The target is a cytosolic protein from Peribacillus, and the sequence used here may be a single domain of it. The site is a face of beta strands, bordered by loops and short helical stretches, where nonpolar patches lie among charged side chains. The binder is a 94-residue, three-helix minibinder.

Target sequence: MGFFSSFLKRFDSQVETGDHNPDDRLKTRYYKADLRKVLHEIESVLKKKGAVIGNVSAEHGELSATIKTPVNAFVVASIVTVRPFETALDFTVSTEMKRITGNYNVLADLIHSLYLEIDGKVPVIK

Starting binder sequence: DEEEEELTEEEAAEFYRMIAERYRDDTPEEMREDLDFLREQIEETRKLLRSVTAKLKESDSIKLVFRLKFLKARLRRYRRWYIWLKQILEEREQ

Modelled complex:
């Protein structure tokens, strides 16, 4: 129903992180850093991967980007302060590519690679 | 809780364990400070949700759609964190 349902139909596959995701690659990471530090490092990692940065908002804790490899994908990051100097980072990654079997693992590995890069730059709590 | 997703018993236990570990070395005073912070963040997130919801009635925006999705998830996380932290504090003060 509505705009949400129509919008999501444009995307053949979508993978997102969460505190309760059964896939360890996709469990929310928490970092010992403020929001701006985490946001800055995400932007840096995505640029290093050749992404085109779209929206960046520290006020809303959001960053979007488009990347071409391993597949054409739209990446959205959510950055949320949960305690002083503890920041939760979540991703949603989508592709419009129809009939690509196994997109889940490709997108999950992409998210996992983003977390691994950021983990090397910002102290991870979880 | 009425707002979105229900957790299974296993998911709830996992989140509880995460919160308990996160506050293993905190004093009750530190835990109460975080409860105040969470209360403030819940209130602020609700205000943002109302604002984004109103804007979406007037225009469709992919940016606002994702913002709404994340604000709902943020509220859910803050509320669950608050509930478990409060319960852990009460148990420790026995």
């Amino acid at each position: 129903m509505g705009f949400f349902s129509s919008f999501l139909k444009r995307f053949d596959s979508q993978v997102e992180t969460g505190d309760h995701n059964p896939d360890d690659r996709l469990k929310t990471r928490y970092y010992k850093a403020d929001l701006r530090k985490v946001l800055h490092e995400i932007e840096s990692v995505l640029k290093k991967k050749g992404a085109v940065i779209g929206n960046v908002s520290a006020e809303h804790g959001e960053l979007s980007a488009t990347i071409k490899t391993p597949v054409n994908a739209f990446v959205v990051a959510s950055i949320v302060t949960v305690r002083p100097f503890e920041t939760a980072l979540d991703f949603t990654v989508s592709t419009e590519m129809k009939r690509i079997t196994g997109n889940y693992n490709v997108l999950a590995d992409l998210i996992h690679s983003l977390y691994l890069e950021i983990d090397g730059k910002v102290p991870v709590i979880k | 809780d009425e707002e979105e997703e229900e957790l299974t018993e296993e998911e709830a236990a996992e989140f509880y364990r995460m919160i308990a570990e996160r506050y293993r070395d905190d004093t009750p005073e530190e835990m109460r400070e975080d409860l105040d912070f969470l209360r403030e963040q819940i209130e602020e997130t609700r205000k943002l949700l109302r604002s984004v919801t109103a804007k979406l009635k007037e225009s469709d925006s992919i940016k606002l759609v994702f913002r709404l999705k994340f604000l709902k998830a943020r509220l859910r996380r803050y509320r669950r964190w608050y509930i478990w932290l409060k319960q852990i504090l009460e148990e420790r003060e026995q």

All structures and effects described here come from computational prediction, not measurement, and real binding may differ.

At the start, the binder's third helix runs across the target's strands, from Phe3 and Phe7 at one end to Val82 and Arg83 at the other. Its first helix lies by target His20 and Tyr30, and its second approaches target Val82 and Arg83. Each design is compared with the reference, meaning the best design so far, which is initially the starting binder.

What does K63L, in the third helix, do? It is expected to enhance affinity. Lys63 only grazes target Asn55, whereas leucine settles against it, perhaps because a compact, uncharged side chain is easier to bury there. Elsewhere, binder Phe37 gains contact with target Thr81 and binder Phe66 with target Thr92, although binder Arg67 loses its hydrogen bond to target His60. This design becomes the reference.

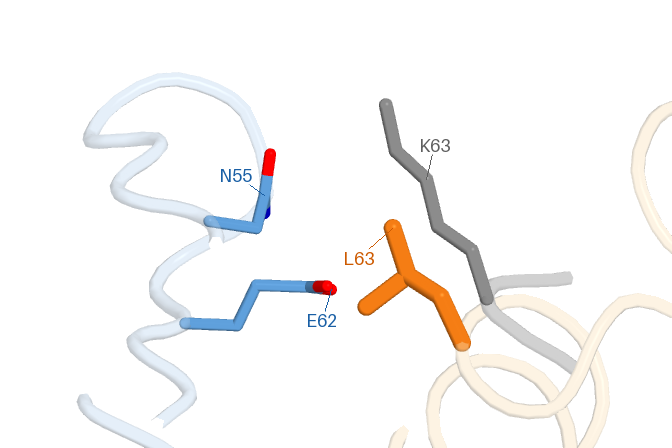
K63L near target Asn55 and Glu62, with the old side chain in gray, the new one in orange and target residues in blue. In every panel, a dashed line is a polar contact in that particular model; only those that persist from model to model count as bonds in the text.

How do K69Y, F70L and Y78N, all in the third helix, fare together? They are predicted to be beneficial. Tyr69 replaces the lysine's salt bridge to target Glu16 with a hydrogen bond and also rests against target Phe4, plausibly suiting a spot that is part polar and part aromatic. Leu70 keeps the phenylalanine's contact with target Val76, trading Ser78 and Thr92 for Glu62. Asn78 gives up the tyrosine's contact with target Val80 but still hydrogen-bonds to the backbone of target Thr81. No one substitution can take the credit, and all three enter the reference.

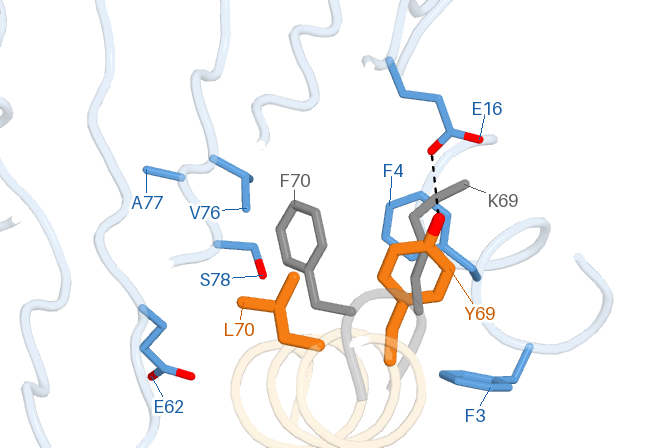
F70L and K69Y with target Phe4, Glu16, Glu62 and Val76 among the residues shown.

What follows from E11G and E14Q in the first helix, with R77Y in the third? The combination is expected to hurt greatly, and no reliable complex is modelled. In the reference, binder Glu11 and Glu14 touch target His20, and Glu14 also pairs with target Lys27. Binder Arg77 forms salt bridges with target Asp19 and Asp90, hydrogen-bonds to Thr28 and Tyr30, and lies along Val80, Val82 and Ala88. Tyrosine cannot supply that positive charge, though the changes to the first helix may also contribute.

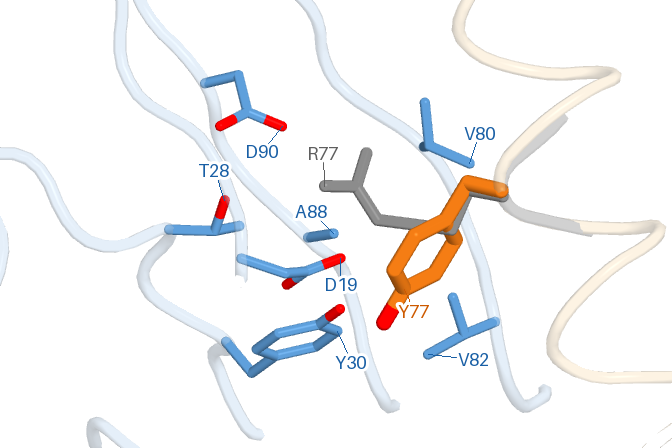
R77Y laid onto the reference pose, among target Asp19, Thr28, Tyr30 and Asp90.

What about F66W, Y69E and W81L along the third helix? These are predicted to be strongly deleterious, leaving the binding arrangement uncertain. Tryptophan may crowd target Phe74 and Val76, where binder Phe66 sits. Glutamate at 69 would remove the ring beside target Phe4 and bring a like charge toward Glu16. Leucine would probably cover less of target Tyr30, Val82 and Arg83 than binder Trp81 does. Any of these could be responsible.

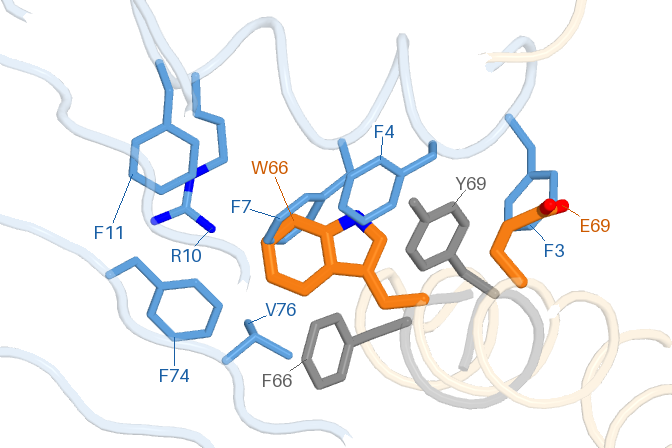
F66W and Y69E laid onto the reference pose, near target Phe4, Phe7, Phe74 and Val76.

How does a design with A13Q, V65L and R77Y compare? It is expected to reduce affinity sharply, and the model cannot place it with confidence. Binder Ala13, in the first helix, has no lasting contact with the target, and V65L is a conservative change beside target Phe3. Suspicion therefore falls on removing Arg77 from target Asp19 and Asp90, the substitution shared with the earlier R77Y design.

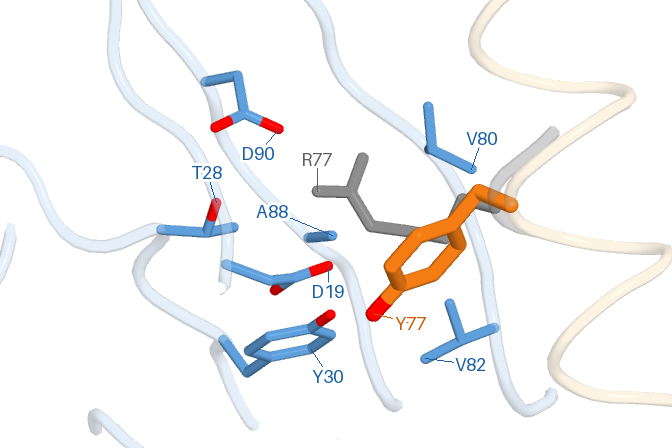
R77Y superimposed on the reference pose, with target Asp19, Val80, Val82 and Asp90.

What happens with V65L, K72H and R77M? A large loss of affinity is predicted, again without a dependable complex. Binder Lys72 makes no regular contact with the target. Methionine at 77 could mimic the arginine's nonpolar stem along target Val80, Val82 and Ala88, but not its charged tip. This suggests that length and greasiness are not enough here, although V65L is also present once more.

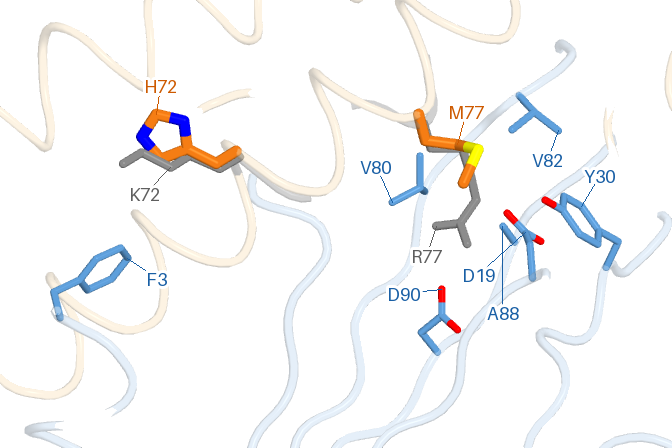
R77M and K72H laid onto the reference pose, with target Phe3, Asp19, Tyr30 and Asp90.

Where do Y23E, R67K and L71F lead? They are expected to hurt badly, and no convincing pose emerges. Binder Tyr23, in the first helix, lies against target Arg83 and hydrogen-bonds to it; glutamate offers a complementary charge but no ring. Lysine at 67 keeps the charge that pairs with target Glu62 but lacks the flat arginine head that may suit target His60. Phenylalanine at 71 adds bulk where leucine already meets that histidine. Their effects cannot be separated.

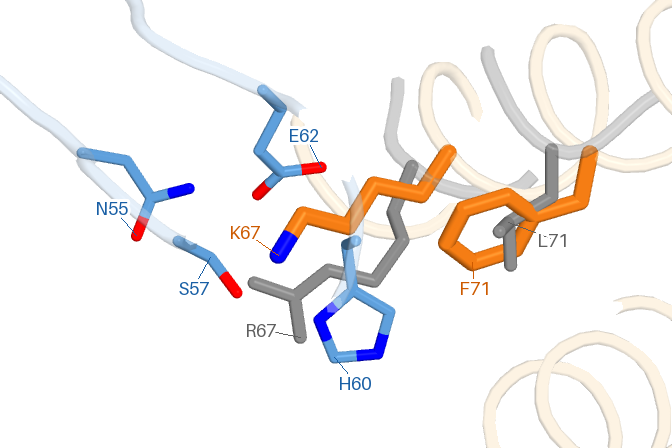
R67K and L71F laid onto the reference pose, near target His60 and Glu62.

What is the effect of F15Y, D26S and F37E? The set is predicted to be highly deleterious, with no trustworthy placement on the target. F15Y adds a hydroxyl to a first-helix ring beside target Asp19 and His20. D26S, in the following loop, removes a partner charge for target Arg83. F37E puts a charge where a second-helix ring covers target Thr81, Arg83 and Pro84. Disturbing the surroundings of Arg83 is a plausible cause, though an unproven one.

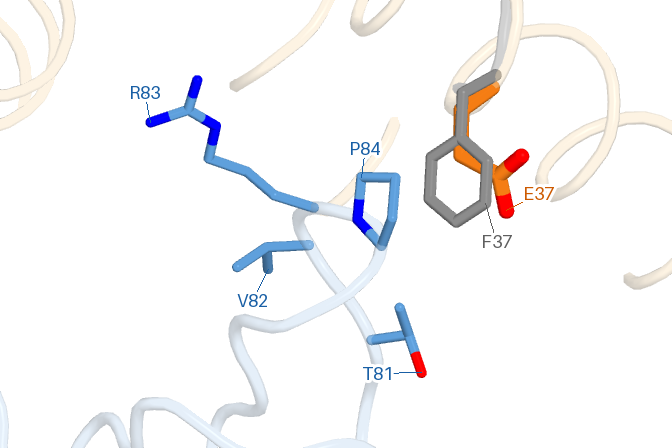
F37E laid onto the reference pose, beside target Thr81, Val82, Arg83 and Pro84.

How do E11T, F66M and R77S perform? Affinity is expected to fall steeply, and the modelled complex is unreliable. Threonine shortens the binder side chain at target His20, and methionine replaces the ring at target Phe74 and Val76. Serine at 77 is uncharged and much too short to stand in for arginine between target Asp19 and Asp90. That fits the other replacements of Arg77, without clearing the accompanying substitutions.

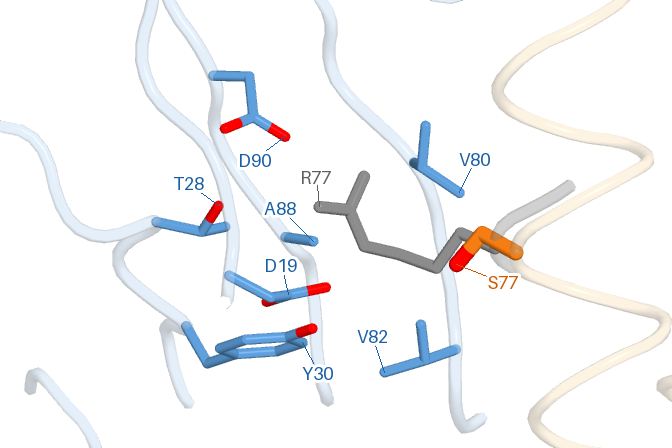
R77S overlaid on the reference pose, among target Asp19, Thr28, Tyr30 and Asp90.

What do V65L, F66M and W84S do to the third helix? Together they are expected to help. Leu65 reaches target Phe4 as well as the Phe3 that valine touches. Met66 keeps contact with target Val76 and exchanges Phe74 for Glu62 and Ser64, perhaps because a flexible chain follows the strands more closely than a ring. Neither tryptophan nor serine at 84 engages the target, and binder Gln41 loses some packing against target Thr81. The credit cannot be divided, but V65L and F66M are evidently acceptable here, which strengthens the case against replacing Arg77. All three substitutions join the reference.

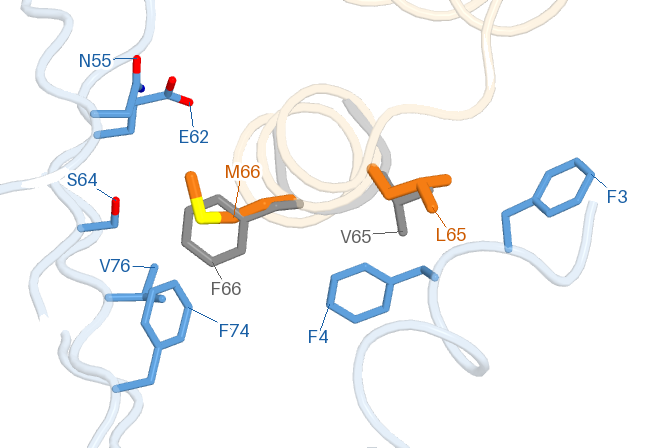
F66M and V65L with target Phe3, Phe4, Glu62, Ser64 and Val76.

What does Y23Q do by itself? It is predicted to be strongly deleterious, and the model no longer finds a credible pose. Binder Tyr23 both lies against target Arg83 and hydrogen-bonds to it. Glutamine can form hydrogen bonds but has no aromatic face to offer the arginine. Since the design containing Y23E also fares very poorly, the ring seems to be important, whether for this contact or for the binder's own shape.

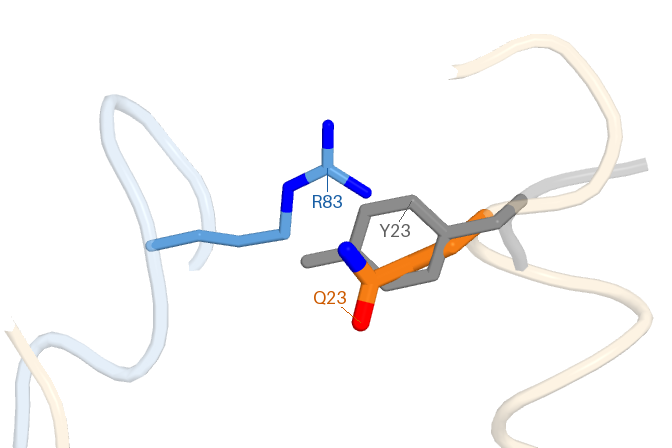
Y23Q beside target Arg83.

How much does I62G, early in the third helix, matter? It is predicted to be neutral. Ile62 rests against target Phe7, which glycine scarcely reaches, and binder Leu65 also loses its contact with target Phe3. This edge of the interface appears to contribute little. The reference keeps isoleucine.

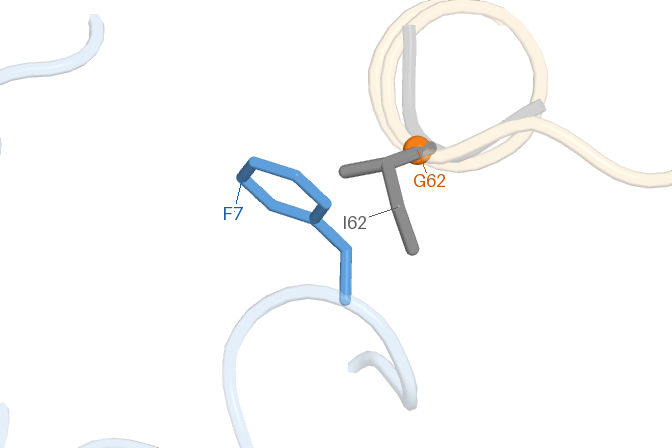
I62G beside target Phe7.

What about R32K and L56I in the second helix, with Q87R in the third? Little change in affinity is expected. None of these binder positions holds a contact with the target before or after substitution, which probably explains the indifference. The reference is unchanged.

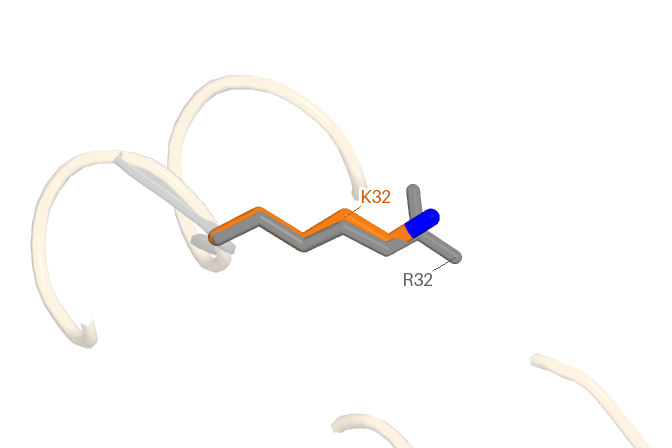
R32K, with no target residue close enough to be drawn.

How do D26F, R32K and S51E compare with the reference? They are expected neither to help nor to hurt. Binder positions 32 and 51 stay clear of the target. At 26, phenylalanine replaces the salt bridge to target Arg83 with packing against it. Binder Asp34 also gains packing there, while binder Tyr23 loses its hydrogen bond and binder Trp81 its contact with that arginine. The gains and losses may cancel, and none of the substitutions is kept.

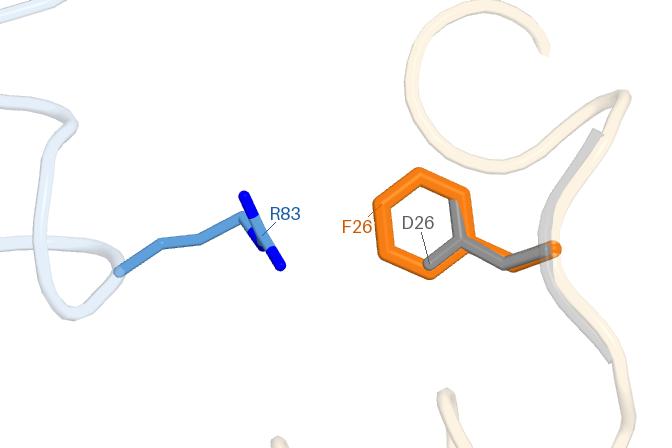
D26F next to target Arg83.

What results from E11K, L38R and R77N? The design is expected to reduce affinity drastically and has no well-defined pose. E11K reverses a charge beside target His20, and L38R puts a long cation at a second-helix position that only skims target Val82. Asparagine at 77 is polar but lacks the reach and charge to pair with target Asp19 and Asp90. The loss of Arg77 is again a likely contributor.

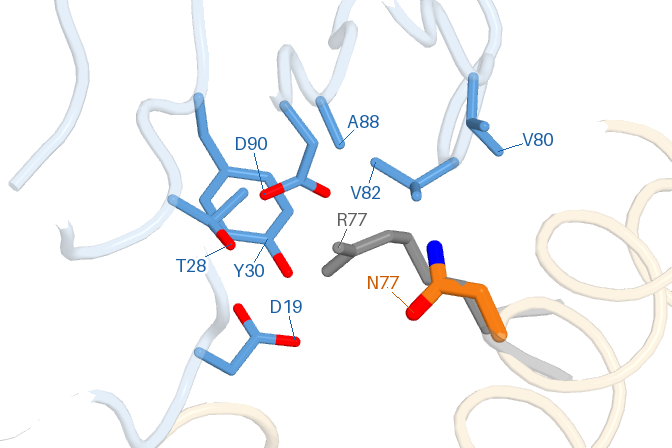
R77N laid onto the reference pose, among target Asp19, Tyr30, Val82 and Asp90.

How does the binder respond to E11D, R67N and R74M? A severely deleterious effect is predicted, with the complex left in doubt. Binder Arg67 now hydrogen-bonds to target His60 and pairs with Glu62, while binder Arg74 hydrogen-bonds to the backbone of target Glu59 and touches Val80. The substitutions strip both positive charges from this acidic stretch, which may explain the result. However, Glu11 is also shortened beside target His20, and every design that alters it has fared badly.

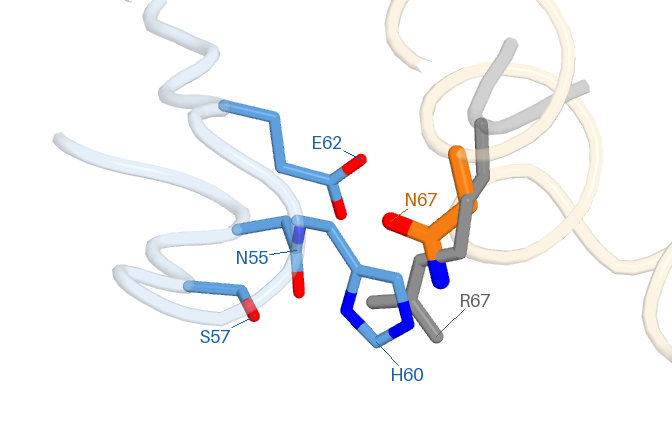
R67N laid onto the reference pose, near target Ser57, His60 and Glu62.

What does D26F do alone? It is predicted to be neutral. The ring again leans on target Arg83 in place of the salt bridge, and binder Asp34 again adds packing there. Binder Leu65 loses touch with target Phe4, and binder Tyr23 loses its hydrogen bond to Arg83. That this bond is dispensable supports the inference that Tyr23 matters mainly through its ring. The reference retains Asp26.

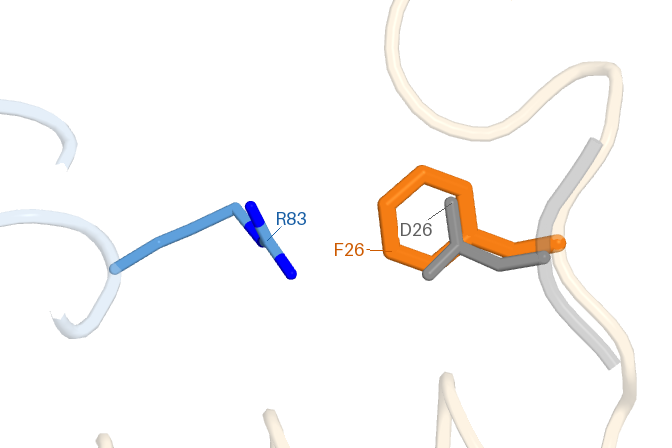
D26F and target Arg83.

What is the effect of Q41E in the second helix? Affinity is expected to stay about the same. Gln41 hydrogen-bonds to the backbone of target Thr81, while glutamate, lacking the amide donor, makes only marginal contact. Binder Asn78 loses its bond to the same backbone too, so neither bond appears essential. The reference keeps glutamine.

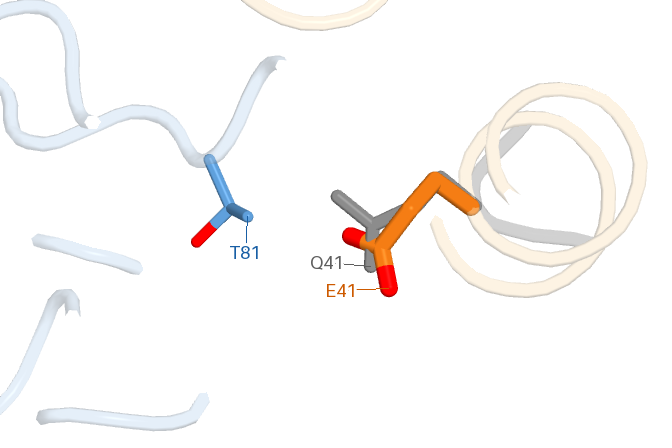
Q41E near target Thr81.

What comes of F37Y, L65V and Y69I? They are expected to hurt. Tyr37 gains a hydrogen bond to the backbone of target Thr81 but loses the phenylalanine's contacts with Arg83 and Pro84. Val65 no longer holds target Phe3 or Phe4, and Ile69 loses the tyrosine's contact with Phe4 and its hydrogen bond to Glu16. The binder shifts, gaining contacts with target Phe74 and Val75 while its Glu14 and Met18 part from target His20 and Tyr30. Smaller side chains at 65 and 69 may loosen that end, but F37Y could share the blame. The reference stands.

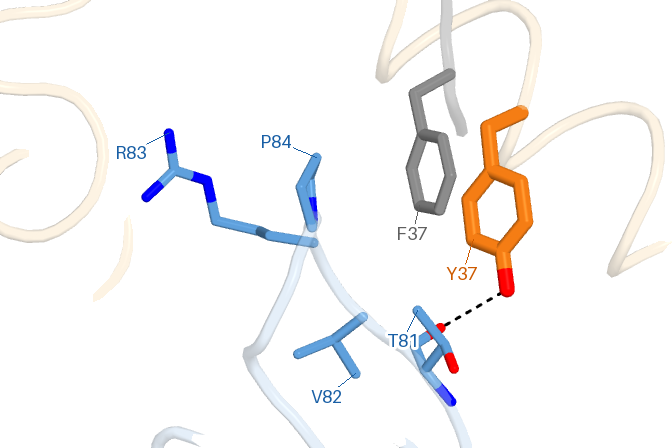
F37Y beside target Thr81, Val82, Arg83 and Pro84.

The best design overall carries K63L, V65L, F66M, K69Y, F70L, Y78N and W84S. It is predicted to bind far better than the starting binder, and its interface is modelled with confidence.

Final binder sequence: DEEEEELTEEEAAEFYRMIAERYRDDTPEEMREDLDFLREQIEETRKLLRSVTAKLKESDSILLLMRLYLLKARLRRNRRWYISLKQILEEREQ

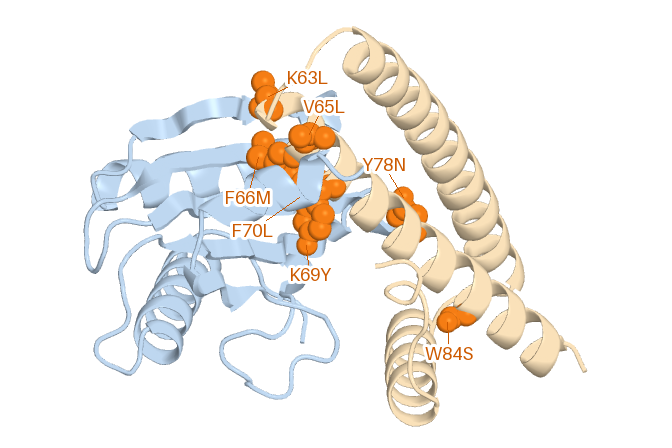
The whole final complex, with the target in pale blue, the binder in pale orange and side chains that differ from the start as orange spheres.

For this target, the predictions favor an aromatic ring at binder position 23, against target Arg83, the clearest requirement shown by a single substitution. They also favor arginine at 77, pairing its tip with target Asp19 and Asp90 and laying its stem on a nonpolar patch. Every design lacking it fares far worse, though each has other changes. On similarly combined evidence, they favor keeping binder Arg67 and Arg74 by target Glu59, His60 and Glu62, binder Glu11 by target His20, and binder Phe37 and Trp81 around target Arg83.

Early in the third helix, the predictions favor medium-sized nonpolar side chains: leucine at 63 against target Asn55 and, as parts of combinations, leucine at 65 by target Phe3 and Phe4, with methionine at 66 and leucine at 70 over target Val76. Tyrosine at 69 appears to suit target Phe4 and Glu16. Binder positions 26, 41 and 62 tolerate the single substitutions tried, without predicted gain. The changes to avoid are trading the ring at 23 for a polar chain, removing the interface arginines and, more tentatively, shrinking the side chains that face target Phe3 and Phe4.